Mutating a minibinder against an AsnC family transcriptional regulator

The target was an AsnC family transcriptional regulator from Roseobacteraceae, or possibly one domain of it.

Target sequence: MLDDIDRRILRQFQAEPSLSVSELADRARVTPAMCWRRLEKMESNGVILGQEAIIDWAALGYAVEVSLRFTLEKAEPRAFDEFLAEARKVPEVLEIQTFLGRVDVRLSVIAKDLAHYQSLYRDRILTLPHVADIEALMHIARIKSDKVLPV

Starting binder sequence: SMSKLGIAIMPALFKLLARLSKEAKEDSQELEDKFKRGELTMEEQQEVLNLAKKHAEKYLLENGPEEVWIPYKVEN

Folding the sequences together gives this model.
């Protein structure tokens, strides 16, 4: 269970994950030793799952980002496993999520431009097995936002 | 000739552009007219997407949502 010290540390950590432990401790009003211990505890017990860089994919030349929502033909007992096995082979698929609902699987897909996406869609997406339906969302724009949990 | 993918995506982009601002609609009108005549090249489809991104970013900076996505459906 998270106590007040843990929550003070997490509030500062979420705001600025790049702070040194001594800077974080100062902001959370705890000793560096306590801060170290609580961070280590929260990592080991799965409260803190990790850190990741947030990179503008367009700056790297990936101008197309699409969320593809698949409904699969469920008459085949291995439809789900066969779909996933093939989807994992596609390098431009960055994320795969599964659901218990009308949509069965969602893929996050990137491409350099529409011409690349058209080829990718034709050659790799439409060839995925057991697909009954595809619904899509194309990402157009984002402004910077901070995702902050209420702690 | 346009692919099924292009036929699905372009109307959604033109619809977005018309909603974003008068300027966005005006900037995209010639390309939309080409689309209706079946004359939009792949390069021009990319330009429609680039216009949508440009105008959507301006809209977001002024109006508050953090992201814009468009839905599309490829018909078979």
């Amino acid at each position: 269970m998270l106590d007040d010290i843990d929550r003070r540390i997490l509030r500062q950590f979420q705001a600025e994950p790049s702070l040194s432990v001594s800077e974080l401790a100062d902001r959370a009003r705890v000793t560096p030793a306590m801060c170290w211990r609580r961070l280590e505890k929260m990592e080991s017990n799965g409260v803190i799952l990790g850190q990741e860089a947030i990179i503008d994919w367009a700056a790297l030349g990936y101008a197309v980002e699409v969320s593809l929502r698949f409904t699969l033909e469920k008459a085949e007992p291995r439809a789900f496993d066969e779909f996933l096995a093939e989807a994992r082979k596609v390098p431009e698929v960055l994320e795969i999520q599964t659901f218990l609902g009308r949509v069965d699987v969602r893929l996050s897909v990137i491409a350099k431009d529409l011409a690349h996406y058209q080829s990718l869609y034709r050659d790799r997406i439409l060839t995925l097995p057991h697909v009954a339906d595809i619904e899509a969302l194309m990402h157009i724009a984002r402004i910077k936002s901070d995702k902050v949990l209420p702690v | 000739s346009m692919s099924k993918l292009g036929i699905a995506i372009m109307p959604a982009l033109f619809k977005l552009l018309a909603r974003l601002s008068k300027e966005a609609k005006e900037d995209s009108q010639e390309l939309e007219d080409k689309f209706k005549r079946g004359e939009l090249t792949m390069e021009e489809q990319q330009e429609v997407l680039n216009l949508a991104k440009k105008h959507a970013e301006k809209y977001l900076l002024e109006n508050g949502p953090e992201e814009v996505w468009i839905p599309y459906k490829v018909e078979n």

All structures and outcomes here came from a model, and none was checked by experiment.

The first mutant was Leu49→Met, in the binder's third helix, where leucine rested against target Leu114. Predicted affinity was essentially unchanged, and the starting design remained the parent sequence. Methionine kept that contact and also reached target Val64 and Met138, while binder Gln46 lost touch with target Asp113. A wider reach did not by itself bring a gain.

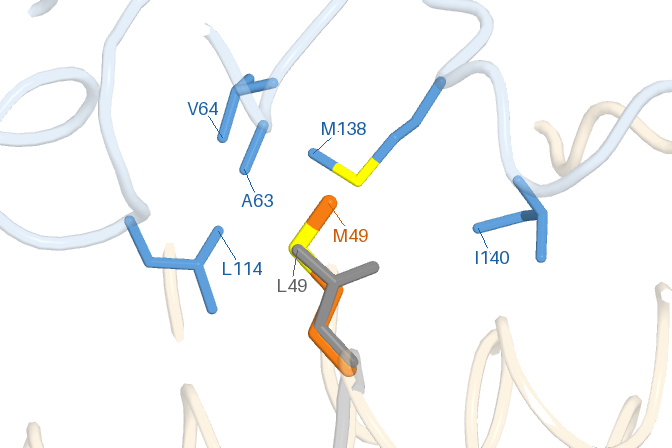
Leu49→Met near target Val64, Leu114 and Met138, with the old side chain gray, the new one orange and target residues blue. Here and below, any dashes link polar atoms that lie close in one sampled model; the description keeps to bonds found in a majority of the models.

Lys73→Glu reversed the charge of a binder loop residue that formed a salt bridge with target Asp133 and touched Ile134. Computed binding went down, and the mutation was dropped. Glutamate found no lasting partner, although binder Val74 picked up target Ile134 and binder Asn76 hydrogen-bonded to the backbone of target Ala132. The likely cause was that attraction to Asp133 had become repulsion.

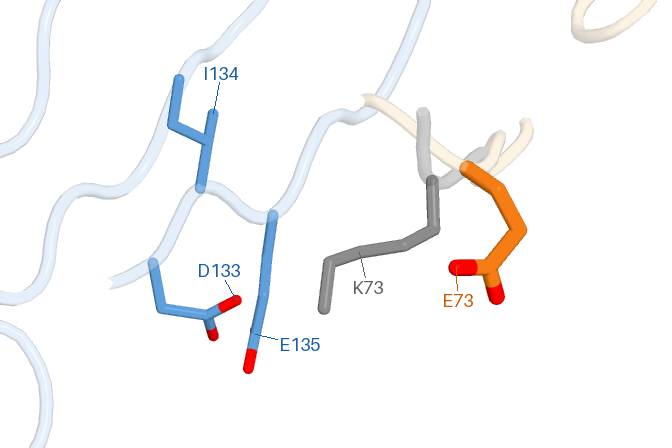
Lys73→Glu beside target Asp133, Ile134 and Glu135.

Leu5→Phe/Met10→Ile altered the binder's first helix, where Leu5 nestled against target Tyr117, Gln118 and Tyr121, and Met10 only grazed target Leu114. The pair underperformed badly in silico and was discarded. Phenylalanine traded Tyr121 for target Leu114 and Met138, and isoleucine made no stable contact. Binder Ile70 lost its packing with Met138, and binder Lys73 its salt bridge. The ring may have crowded the interface, but neither mutation was tested alone.

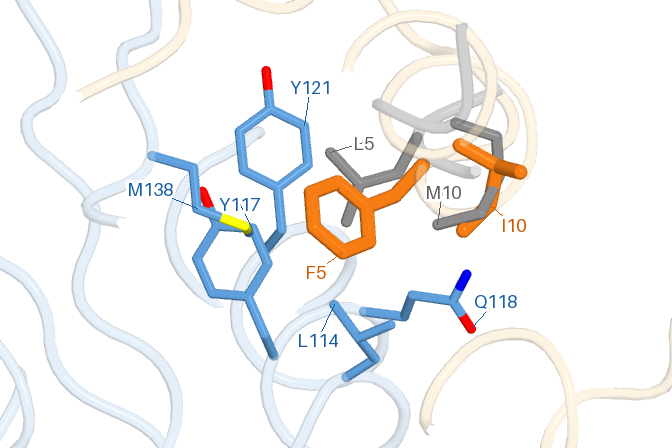
Leu5→Phe/Met10→Ile with target Leu114, Tyr117, Gln118, Tyr121 and Met138.

Glu66→Asp shortened a side chain in the loop leading into the binder's strand. Glutamate touched and hydrogen-bonded to target Ser145, and its backbone bonded to that of target Ile143. Predicted affinity was higher, and this mutant became the parent sequence. Aspartate kept only the backbone bond, so the contacts did not explain the gain. The shorter side chain may have suited the loop's shape better.

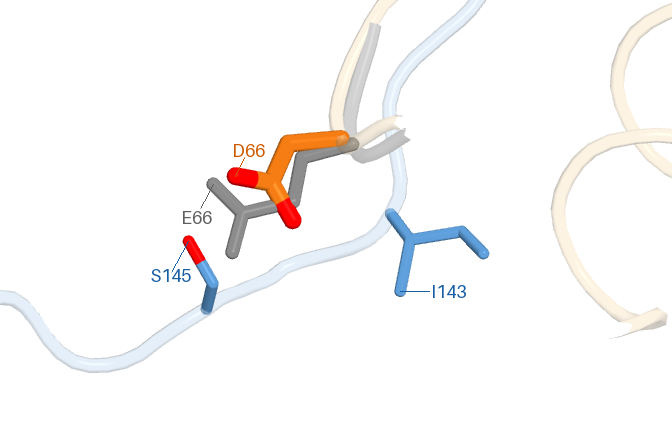
Glu66→Asp near target Ile143 and Ser145.

Leu49→Met was then tried in the new parent sequence, where leucine still lay against target Leu114. It was predicted to be tolerated, without advantage, and leucine stayed. Methionine again added target Val64 and Met138, suggesting room here for a flexible hydrophobic chain but little reward for filling it.

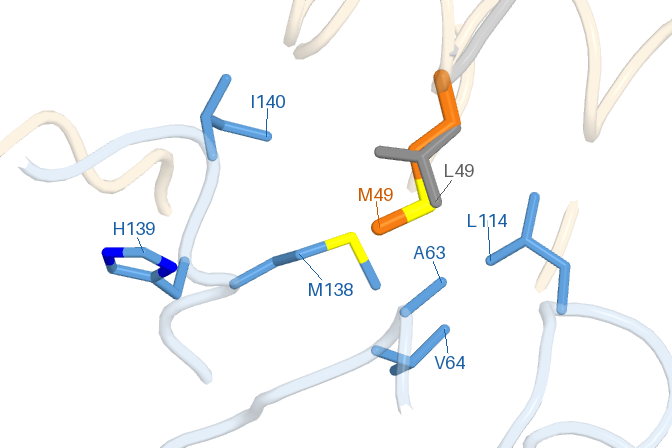
Leu49→Met in the Asp66 background, with target Val64, Leu114 and Met138.

Glu67→Ala trimmed a binder strand residue that, in this parent sequence, hydrogen-bonded to target His139 and lay along target Arg142, forming a salt bridge with it. The modelled interaction got much weaker, so glutamate was retained. The model could no longer place the binder reliably. Alanine's methyl group can supply neither charge nor a hydrogen bond, which probably accounted for the loss.

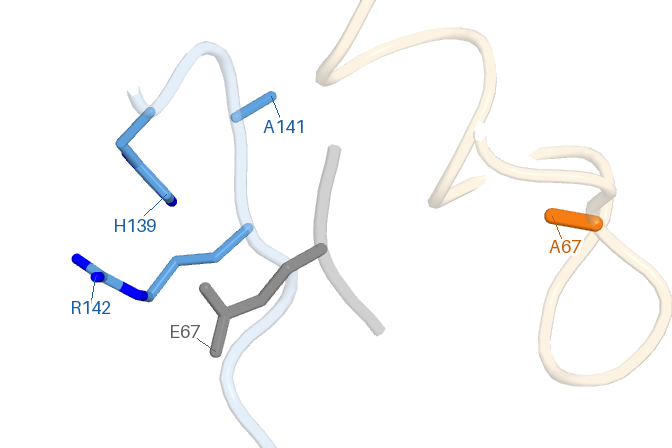
Glu67→Ala laid onto the parent's pose, with target His139, Ala141 and Arg142.

Tyr72→Trp enlarged an aromatic residue farther along the binder's strand. Tyrosine hydrogen-bonded to target Tyr117, paired its backbone with target Ala136, and fitted against Ala136 and Met138. The mutation was predicted to be severely damaging and was rejected. No dependable binding arrangement emerged. Tryptophan is bulkier and lacks the hydroxyl, so it plausibly spoiled both the fit and the bond to Tyr117.

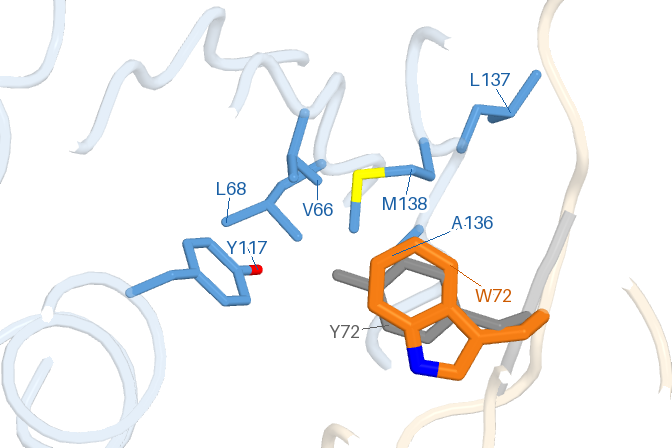
Tyr72→Trp among target Tyr117, Ala136, Leu137 and Met138.

Leu61→Arg/Lys73→Arg introduced two arginines. Leu61, in the binder's third helix, contacted target Ile143, while Lys73 held its salt bridge to target Asp133 and a hydrogen bond to the backbone of target Ile134. Computed binding held about level, and the parent sequence stood. Arg61 only brushed Ile143, whereas Arg73 formed salt bridges with both target Asp133 and Glu135. A gain at one position may have offset a loss at the other, or both mutations may have been neutral.

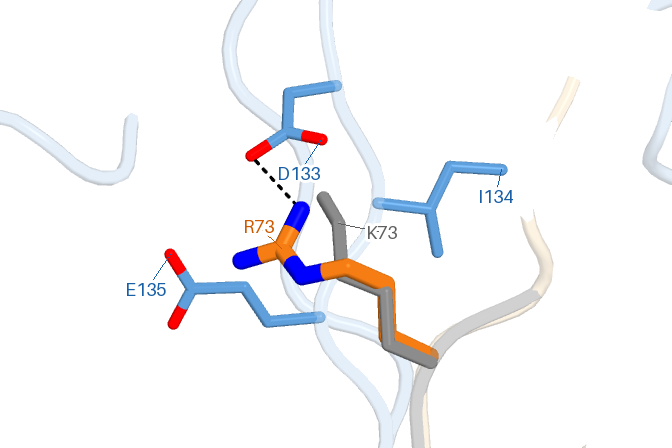
Lys73→Arg, from the double mutant, with target Asp133, Ile134 and Glu135.

Trp69→Asn/Tyr72→Ile replaced both aromatic residues of the binder's strand. Trp69 spread across target Glu65, Leu137, Met138 and His139, and Tyr72 engaged target Tyr117, Ala136 and Met138. Predicted affinity was far lower, and neither mutation was kept. The binder's position became uncertain. Losing two broad rings probably removed much of the packing, though the share due to each was unknown.

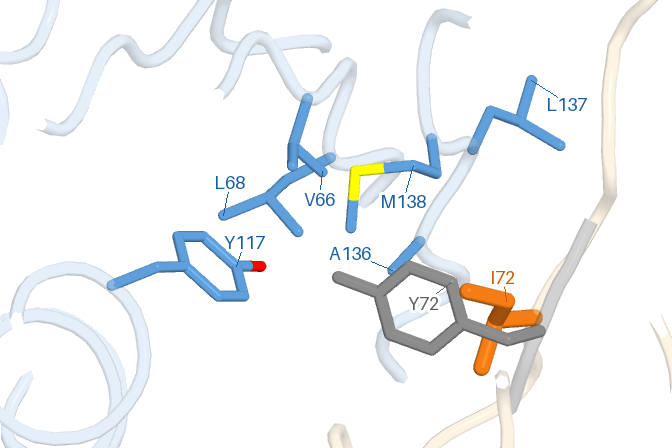
Tyr72→Ile, from the double mutant, with target Tyr117, Ala136 and Met138.

Met10→Phe put a ring in the binder's first helix, where methionine made only glancing contact with target Leu114. Computed binding fell sharply, and methionine stayed. The model found no convincing complex, which the loss of so slight a contact could hardly explain. Methionine's flexible, unbranched chain may have mattered for the binder's own packing, an idea also compatible with the earlier mutant containing Ile10.

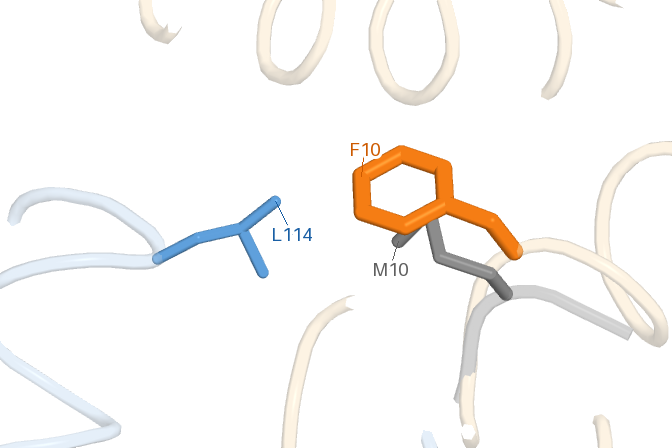
Met10→Phe near target Leu114.

Met42→Tyr changed a residue in the binder's third helix that lay against Leu114, Ala115 and Gln118 on a target helix. This mutant underperformed the parent sequence in silico and was set aside. Of those partners, tyrosine kept only Gln118, and binder Lys73 exchanged its hydrogen bond to target Ile134 for a packing contact. A rigid ring apparently could not follow the helix surface as methionine did.

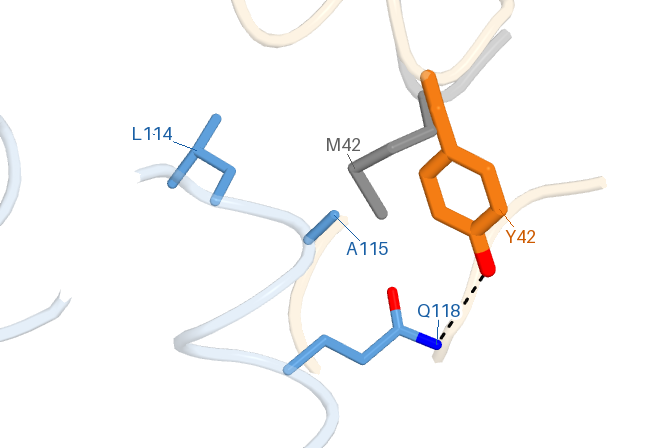
Met42→Tyr against target Leu114, Ala115 and Gln118.

Lys53→Ile/Tyr72→Trp combined a mutation in the binder's third helix with one seen earlier. Lys53 hydrogen-bonded to the backbone of target Ala63 and leaned on target Ile140, while Tyr72 bonded to target Tyr117 and Ala136. The modelled interaction was far weaker, and the pair was dropped. No trustworthy docking resulted. Since Tyr72→Trp had done the same alone, this said little about Ile53.

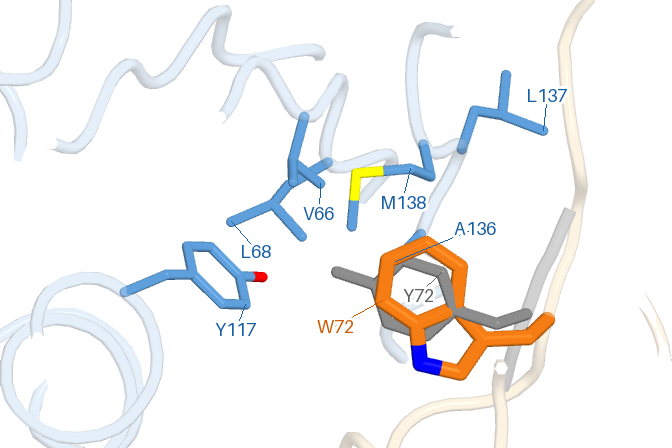
Tyr72→Trp, from the double mutant, with target Tyr117, Ala136 and Met138.

Lys53→Phe/Lys73→Ile made two binder lysines hydrophobic, one bonded to the backbone of target Ala63 and the other to target Asp133 and Ile134. The combination was predicted to be highly damaging and was not kept. The model could not settle on a binding mode. Neither new side chain can donate a hydrogen bond or form a salt bridge, a plausible cause, although the two effects could not be separated.

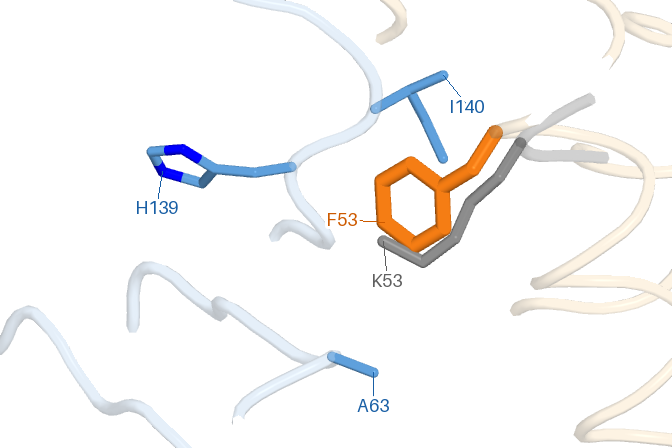
Lys53→Phe, from the double mutant, with target Ala63, His139 and Ile140.

Leu49→Ile returned to the binder helix position facing target Leu114. Predicted affinity was lower, so leucine remained. Isoleucine still touched Leu114, and binder Gln45 now did too, but binder Gln46 lost target Asp113. That loss had also accompanied the first, neutral methionine mutant, so it was an unlikely explanation. Unlike leucine and methionine, isoleucine branches close to the backbone, which may have fitted this helix less well.

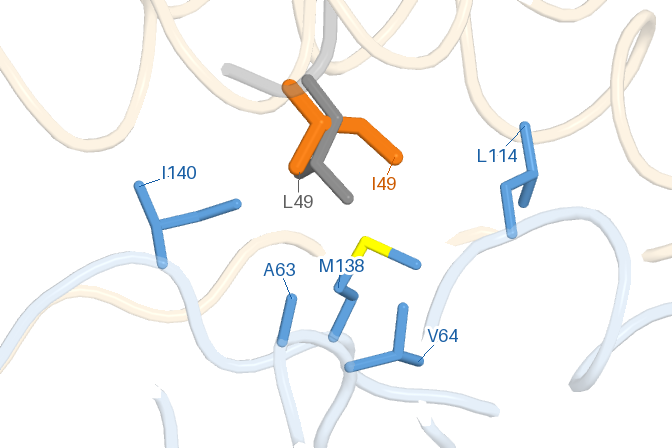
Leu49→Ile near target Val64, Leu114 and Met138.

Leu13→Pro fell within the binder's first helix, where leucine had only marginal contact with target Ile140. Computed binding dropped steeply, and the mutation was rejected. The complex could not be modelled with confidence. Proline lacks the backbone NH that a helix uses for hydrogen bonding, so it probably disturbed the binder's fold.

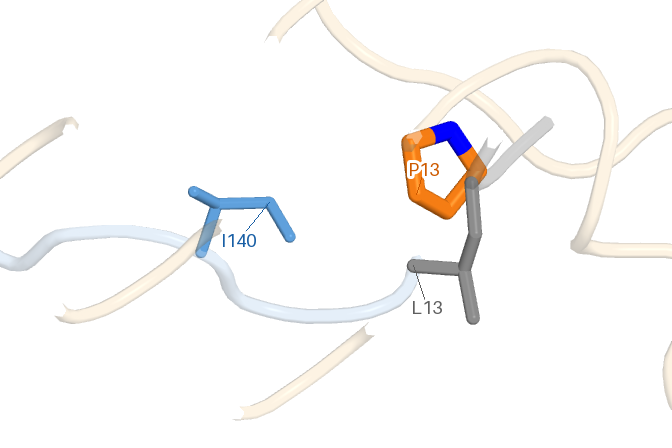
Leu13→Pro near target Ile140.

Val68→Ile added one carbon to a binder strand residue that formed backbone hydrogen bonds with target Ile140 and Ala141 and sat against the Ile140 side chain. The mutant outperformed the parent sequence in silico and replaced it. These contacts all persisted, while binder Lys73 switched from hydrogen bonding to packing with target Ile134. Isoleucine shares valine's strand-favoring branch, and its extra carbon may have made a snugger fit with Ile140.

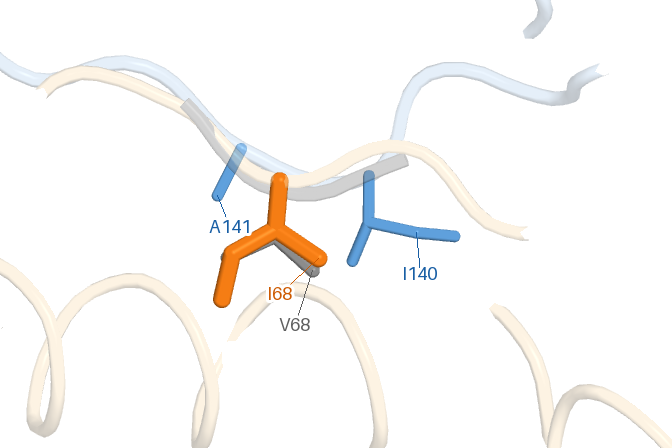
Val68→Ile with target Ile140 and Ala141.

Pro65→Glu/Pro71→Ala removed two binder prolines. Pro65, in the loop before the strand, skimmed target Ile143, and Pro71, within the strand, rested on target Leu137. Computed binding went up, and both mutations joined Asp66 and Ile68 in the parent sequence. Glu65 scarcely met Ile143, and Ala71 only lightly touched target Ala136 and Leu137. Binder Ile70 gained packing with target Met138, while binder Trp69 and Lys73 lost packing with target Ser67 and Ile134, respectively. A less constrained backbone may have paired better with the target's strand, but neither mutation could be credited alone.

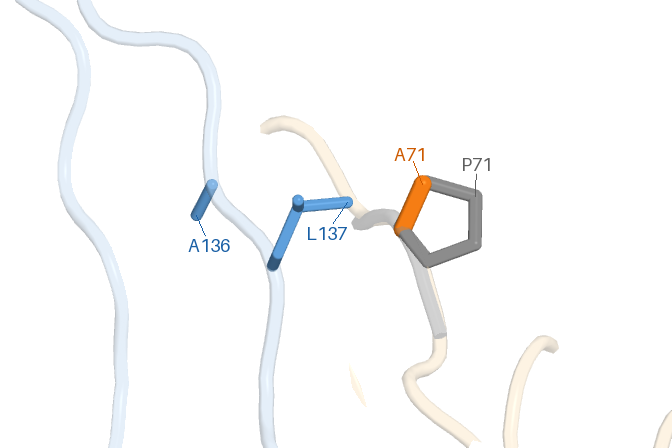
Pro71→Ala, from the double mutant, with target Ala136 and Leu137.

Glu67→Leu placed a hydrophobic chain of similar size where the binder's glutamate engaged target His139 and Arg142. The modelled interaction weakened greatly, and glutamate stayed. As with alanine, the binder had no well-defined placement. That two nonpolar residues of different sizes fared alike suggested that the carboxylate was what mattered.

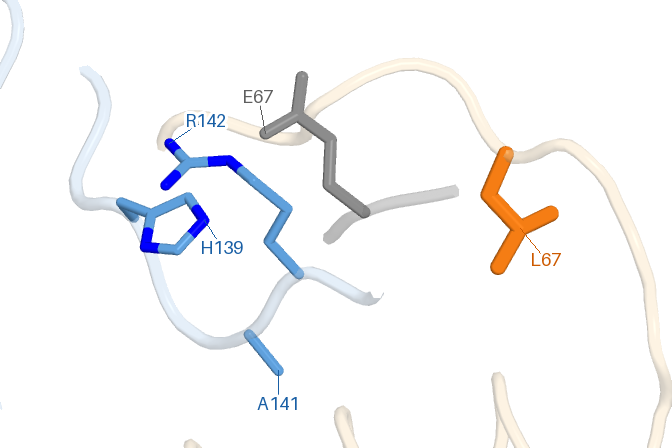
Glu67→Leu laid onto the parent's pose, with target His139, Ala141 and Arg142.

The best design overall carried Pro65→Glu/Glu66→Asp/Val68→Ile/Pro71→Ala. Its predicted affinity was far higher than that of the starting design, and its interface was modelled with confidence.

Final binder sequence: SMSKLGIAIMPALFKLLARLSKEAKEDSQELEDKFKRGELTMEEQQEVLNLAKKHAEKYLLENGEDEIWIAYKVEN

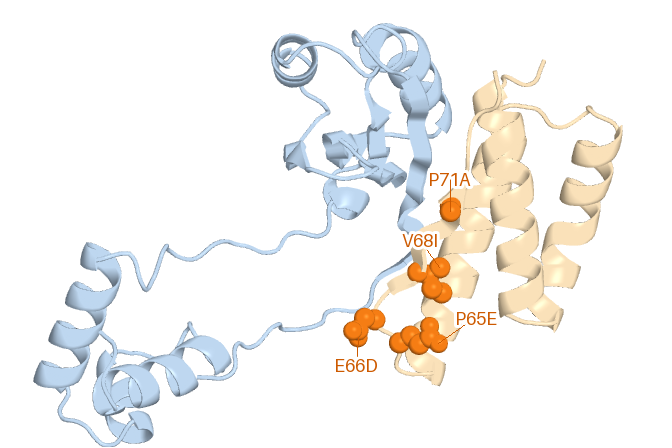
The final complex, with the target pale blue, the binder pale orange and side chains that differ from the start as orange spheres.

The predictions favored a binder that laid a strand along target residues 136 to 143, held by backbone hydrogen bonds from binder positions 66, 68, 70 and 72. Every retained mutation lay in this strand or the loop before it. The preferred side chains were aspartate at 66, glutamate at 67 for target His139 and Arg142, isoleucine at 68 for target Ile140, and tyrosine at 72 for target Tyr117 and Met138. Position 73 suited a positive charge facing target Asp133, and replacing the prolines at 65 and 71 together helped. Binder Trp69 and Lys53 also made persistent contacts, though neither was mutated alone.

On the binder's helices, the predictions favored aliphatic side chains facing the target helix from Leu114 to Tyr121: methionine at 42, leucine or methionine at 49 and, less certainly, leucine at 5. They argued against rings at binder positions 10 and 42, tryptophan at 72, isoleucine at 49, proline at 13, a nonpolar residue at 67 and a negative charge at 73.